The target is a DUF2383 domain-containing protein from Flavobacteriaceae.

Target sequence: MIHTDETTKETVSTLEGLISILEDGKLGYTNAAEHVENPAIKADFLEYARERALFIVEIQDEINKLGKSTDTSGGGPLGALHRTWIDIKSSFTGGDTEAIINACITGEEAAIEKYKMALEKNELELNQIAVVSKHLNSIENTLAKIKAKKLS

Starting nanobody, numbered sequentially along the chain: QVQLQESGGGLVQAGGSLRLSCAASGRTDSLLVMGWFRQAPGKEREFVAAIPLRVDSTKYVDSVKGRFTISRDNSKNTVYLEMNSLKPEDTAVYYCGAISVDFSGDNVEELYPYWGQGTQVTVSS

Folding the sequences together gives this model.
Amino acid sequence: MIHTDETTKETVSTLEGLISILEDGKLGYTNAAEHVENPAIKADFLEYARERALFIVEIQDEINKLGKSTDTSGGGPLGALHRTWIDIKSSFTGGDTEAIINACITGEEAAIEKYKMALEKNELELNQIAVVSKHLNSIENTLAKIKAKKLS
Amino acid sequence: QVQLQESGGGLVQAGGSLRLSCAASGRTDSLLVMGWFRQAPGKEREFVAAIPLRVDSTKYVDSVKGRFTISRDNSKNTVYLEMNSLKPEDTAVYYCGAISVDFSGDNVEELYPYWGQGTQVTVSS
Repeated sequence: MIHTDETTKETVSTLEGLISILEDGKLGYTNAAEHVENPAIKADFLEYARERALFIVEIQDEINKLGKSTDTSGGGPLGALHRTWIDIKSSFTGGDTEAIINACITGEEAAIEKYKMALEKNELELNQIAVVSKHLNSIENTLAKIKAKKLS
Repeated sequence: QVQLQESGGGLVQAGGSLRLSCAASGRTDSLLVMGWFRQAPGKEREFVAAIPLRVDSTKYVDSVKGRFTISRDNSKNTVYLEMNSLKPEDTAVYYCGAISVDFSGDNVEELYPYWGQGTQVTVSS
């Protein structure tokens, strides 16, 4: 099925919004790993950053499949995840592992909400729904793992 | 590793209703999306409806909007397609489909499609 130009622009904009939260999360986990001392937690955070990088590529692939139907679709300037992970990153100073874990929890909860909103907008095609659902499942699993670190 | 079994097809008069069921078994904890496709004789298989399993959202092909409803039970193991105001052009074999996720061995998550055997729906005028 061929989308109209306006429908494709909305789908691309939604996917670019997901790229923005993923890029912020990748940087957030990279910085969290830099400031946490526990080697096991540091390794986990680096793995989560790597996972976010893979997700970005998968969303970029879905945008490419839409044929880049507009010249304005590149990295939408308003994909502003402004304030989500950037605000949380400022909590990493001092090396307080509990504070860093809490900041990562907040960031992942924001990412999960963004992903759920993307699925609920009903603008995605089946291929995008499958990819976005896979990411949501993985991010929810990561959140559970991070929360478990507080209890151990 | 996921098996899908449809039921509920049959013969119905135009204007009537049917409810299809799709039961998933096996490794159902890995399911992400379930849905329905249909194939009329001599036609390509076409999308009918889908439900992502982690949000409260549904997607339909335009020709069935307002007439068909996809839903799931709380266990997430069974998905339903309630078909109302059926028309002869709805005659087809209806297939349940699912997308699951699994690791391909190196922390790489991949999507795996699964299909049921199909159930015949025949709408007579």

All structures and binding effects described here were inferred by computation, not observed in experiments.

The first candidate, V55A in the nanobody's CDR2, was predicted to diminish binding. Val55 had packed against the target's Lys116 and Leu119, whereas alanine reached only Leu119. The smaller side chain probably covered too little of this helical surface, although contacts also changed elsewhere.

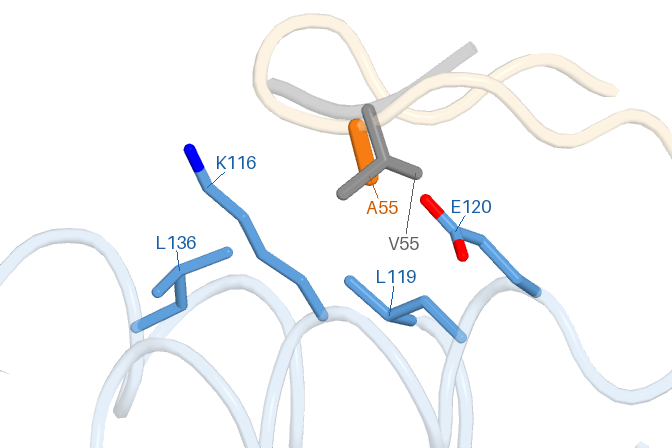
V55A near the target's Lys116 and Leu119, with the old side chain in gray, the new one in orange and target residues in blue. In every panel, a dashed line is a polar contact in that particular model; a bond that most other predictions lack is treated as absent in the text.

I99L+L111V, both in CDR3, ranked lower than the parent sequence. Leu99 packed against the target's Ala130, which isoleucine had only grazed, but the shorter Val111 gave up Ala130 and kept just Lys134. The binder's Val101 and Glu109 also lost contact with Lys134. Neither substitution could be blamed individually.

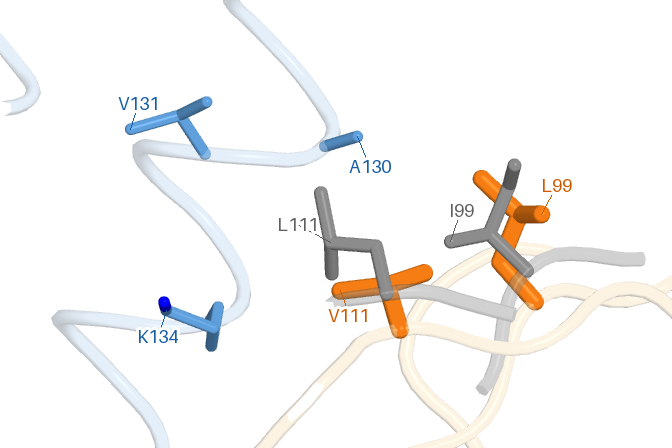
I99L+L111V beside the target's Ala130, Val131 and Lys134.

S57N+E109F was expected to reduce affinity. In CDR2, Asn57 extended serine's hydrogen bonding from the backbone of the target's Leu119 to that of Glu120 and Lys121. In CDR3, Glu109 had engaged the target's Lys134 and hydrogen-bonded to Ser138, while phenylalanine found no stable partner. That loss may have outweighed the gain.

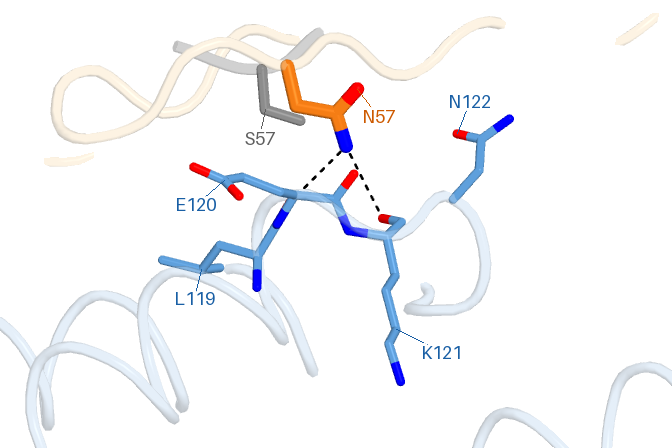
S57N alongside target residues Leu119 to Asn122.

V55E was predicted to destabilize the complex severely. No reliable binding pose emerged, so glutamate's contacts were unknown. Valine had rested on the target's Lys116 and Leu119, and a charged group was plausibly a poor substitute against their hydrocarbon surfaces, even with a lysine nearby.

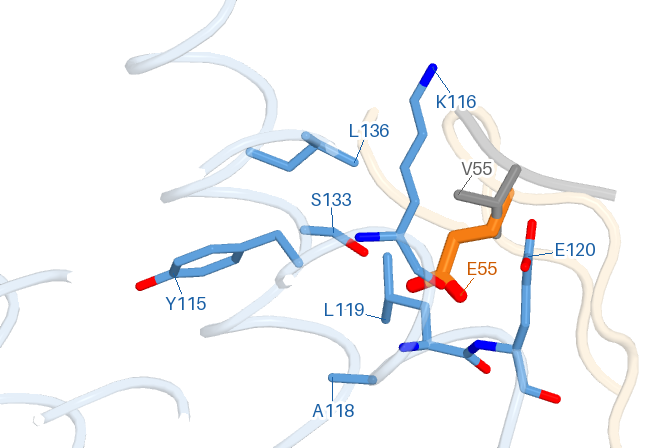
V55E laid onto the parent's pose, near the target's Lys116, Leu119 and Glu120.

With R54N in CDR2, the candidate ranked far lower. Arg54 had packed against and hydrogen-bonded to the target's Asn137 and formed a salt bridge with Glu140. The asparagine variant could not be placed with confidence, leaving open whether the lost reach or the lost charge mattered.

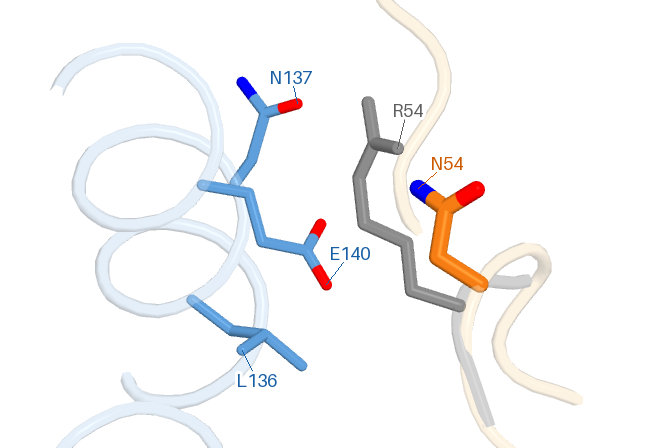
R54N laid onto the parent's pose, beside the target's Leu136, Asn137 and Glu140.

L32G in CDR1 was expected to reduce affinity sharply. Leu32 had lain against the target's Ser133, Lys134 and Asn137, and the variant yielded no dependable pose. Glycine has no side chain and makes a backbone more flexible, so it probably removed this packing and may have loosened the loop.

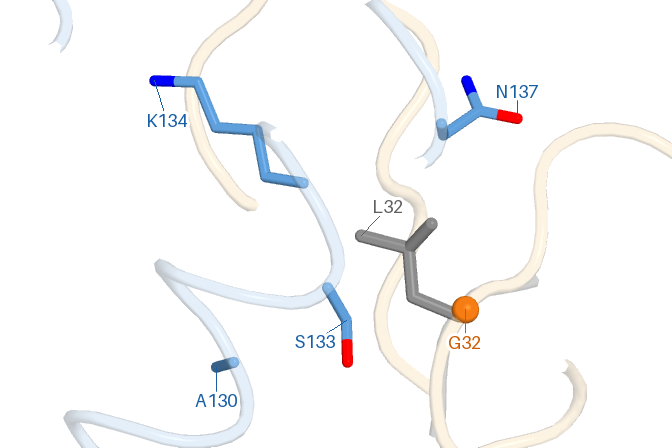
L32G near the target's Ser133, Lys134 and Asn137.

R54Q was predicted to boost binding and became the parent sequence. Glutamine gave up arginine's contacts with the target's Asn137 and Glu140 and packed against Leu136 instead. The salt bridge therefore appeared dispensable. Glutamine is one methylene longer than asparagine, which suggested that reaching the target helix mattered more than carrying a charge.

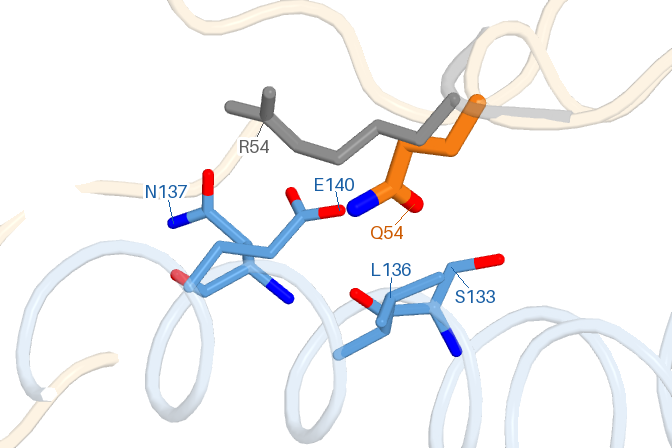
R54Q among the target's Ser133, Leu136, Asn137 and Glu140.

S30I in CDR1 left predicted affinity essentially unchanged and was not kept. Neither serine nor isoleucine made lasting contact with the target, so the added hydrophobic surface apparently had nothing to pack against.

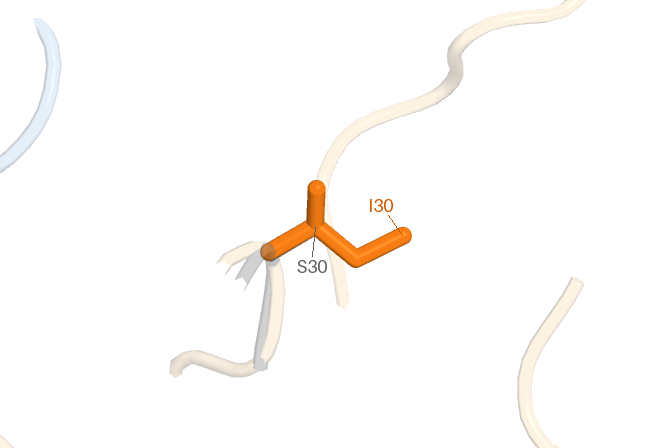
S30I, with no target residue close enough to draw.

On the parent sequence carrying Gln54, V55A ranked far lower. Val55 had by then been packing against the target's Glu120 as well as Lys116 and Leu119, and alanine again retained only Leu119. The binder's Gln54 also lost Leu136, though it gained a hydrogen bond to Asn137. Together, the substitutions at position 55 pointed to a need for both bulk and nonpolar character.

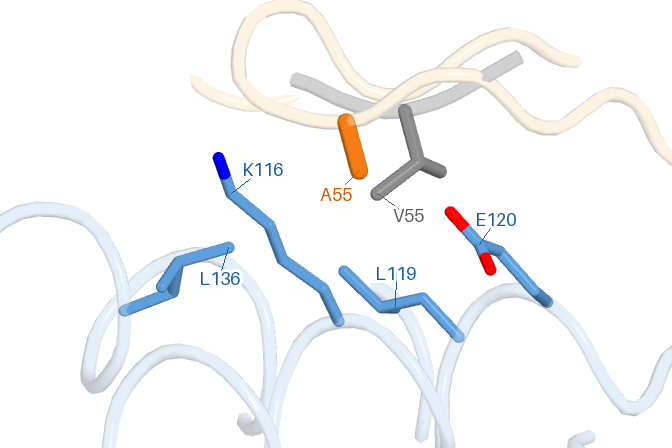
V55A facing the target's Lys116, Leu119, Glu120 and Leu136.

K59H+L111A was predicted to destabilize the complex. Lys59 in CDR2 had hydrogen-bonded to the backbone of the target's Leu124, whereas histidine bonded to the Leu119 backbone and packed on Ile129. Alanine at 111 lost leucine's packing against the target's Ala130 and Lys134. The pose shifted, and either substitution could have been responsible.

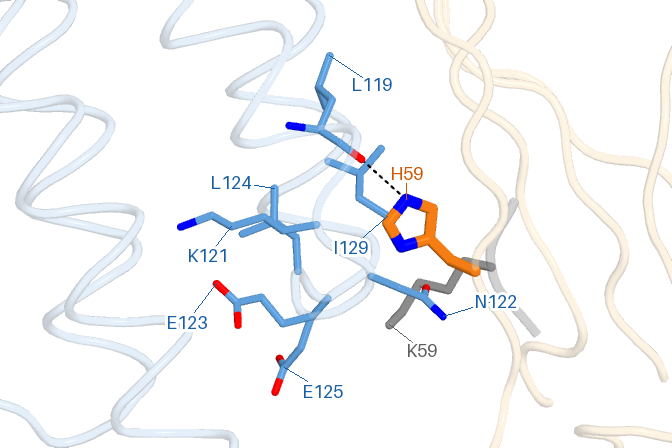
K59H near the target's Leu119, Leu124 and Ile129.

A large drop in affinity was expected for V33Q+K59V. At CDR1 position 33, both residues merely brushed the target. Valine at 59, with no side-chain hydrogen-bond donor, lost the link to the target's Leu124 backbone, and the pose moved. Both candidates lacking Lys59 had lost that link, hinting that it helped position the binder, though neither isolated the effect.

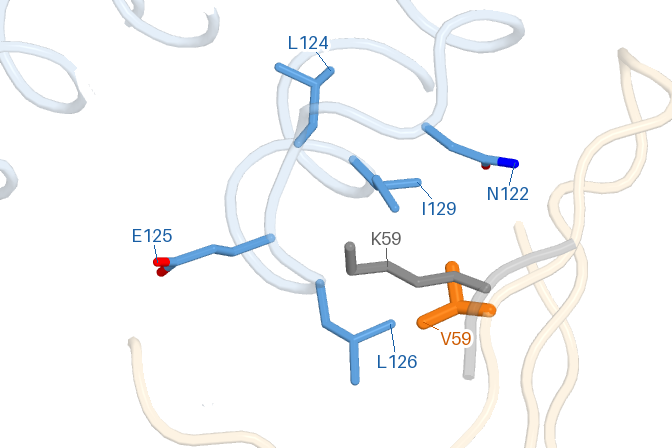
K59V near the target's Leu124, Leu126 and Ile129.

P52I in CDR2 was expected to enhance affinity and was carried forward. Proline had packed only against the target's Ile129, while isoleucine reached Leu119 too. The branched side chain probably filled the space between these hydrophobic residues better. The binder's Gln54 also gained packing and a backbone hydrogen bond at the target's Ser133, although Phe37 and Glu109 lost contacts with Leu126 and Ser138, respectively.

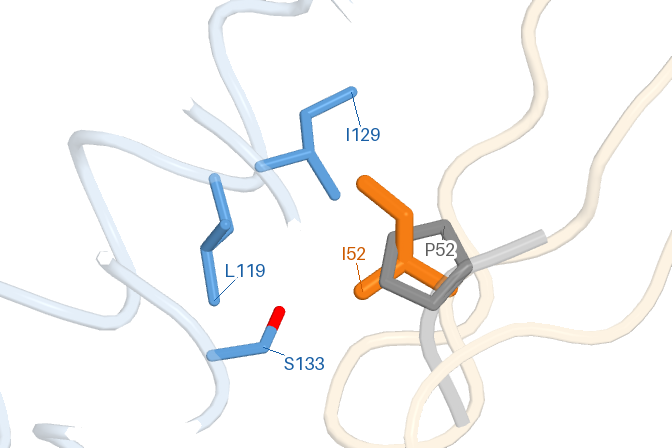
P52I beside the target's Leu119, Ile129 and Ser133.

D56G in CDR2 ranked about level with the parent sequence, which was retained. Neither aspartate nor glycine engaged the target steadily, consistent with a position that contributed little despite lying next to the sensitive Val55.

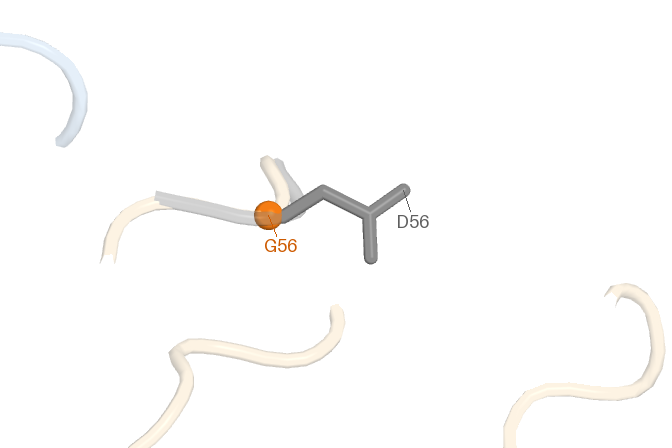
D56G, with no target residue within drawing distance.

Y112F+P113D in CDR3 was predicted to stabilize the complex and became the parent sequence. Phe112, like tyrosine, only skimmed the target's Leu126, and neither residue at 113 made a steady contact. The contacts did not explain the gain, and an effect on loop shape remained a conjecture.

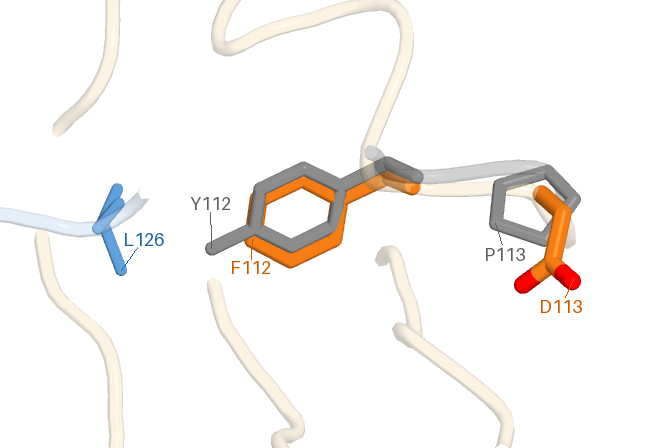
Y112F+P113D with the target's Leu126.

For D106Q+L111Y in CDR3, predicted binding held about steady, and the pair was not adopted. Asp106 had formed a salt bridge with the target's Lys65 and a backbone hydrogen bond to Asn127, but sat near the like-charged Glu62. Glutamine shed the attractions and the repulsion together. Leu111, by then resting on the target's Leu126 and Asn127, gave way to a tyrosine on Asn127 and Ala130. Gains and losses may have cancelled.

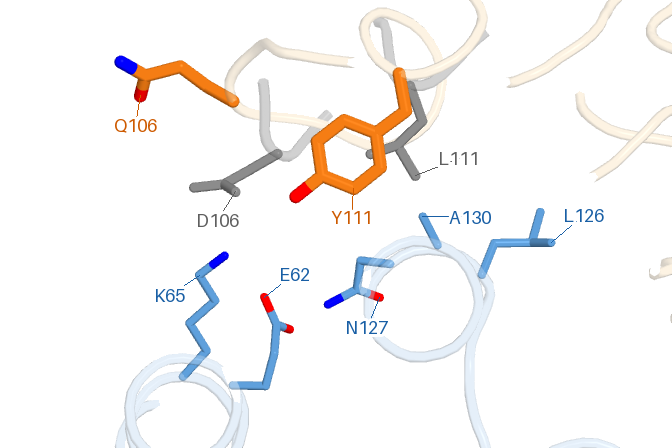
D106Q+L111Y with the target's Glu62, Lys65, Leu126, Asn127 and Ala130.

The best design carried P52I+R54Q+Y112F+P113D and ranked far higher than the starting nanobody, with a confidently modelled interface.

Final sequence: QVQLQESGGGLVQAGGSLRLSCAASGRTDSLLVMGWFRQAPGKEREFVAAIILQVDSTKYVDSVKGRFTISRDNSKNTVYLEMNSLKPEDTAVYYCGAISVDFSGDNVEELFDYWGQGTQVTVSS

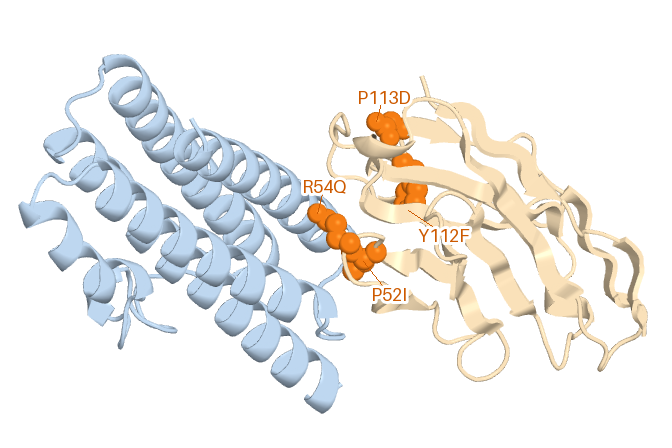
The final complex, with the target in pale blue, the binder in pale orange and the substituted side chains as orange spheres.

Overall, the predictions favored close nonpolar packing against the target's helices, supported by hydrogen bonds to its backbone. The clearest preferences were for the binder's Ile52 on Leu119 and Ile129, Val55 on Lys116, Leu119 and Glu120, and Leu32 on Ser133, Lys134 and Asn137. Position 54 did best with a long, neutral glutamine reaching the target's Ser133 and Leu136.

The binder's Ser57 and Lys59 supplied hydrogen bonds to the backbone of the target's Leu119 and Leu124. Framework Phe47 joined Val108 and Leu111 on the target's Leu126, while Ile99 and Phe103 covered the patch around Ala130. These roles were less certain, since none was tested alone, and Phe112 and Asp113 were favored only as a pair.

The predictions argued against glycine at binder position 32, asparagine at 54, and alanine or glutamate at 55. More tentatively, they discouraged replacing Lys59 or shrinking Leu111. Substitutions at the noncontacting positions 30 and 56 offered no predicted benefit.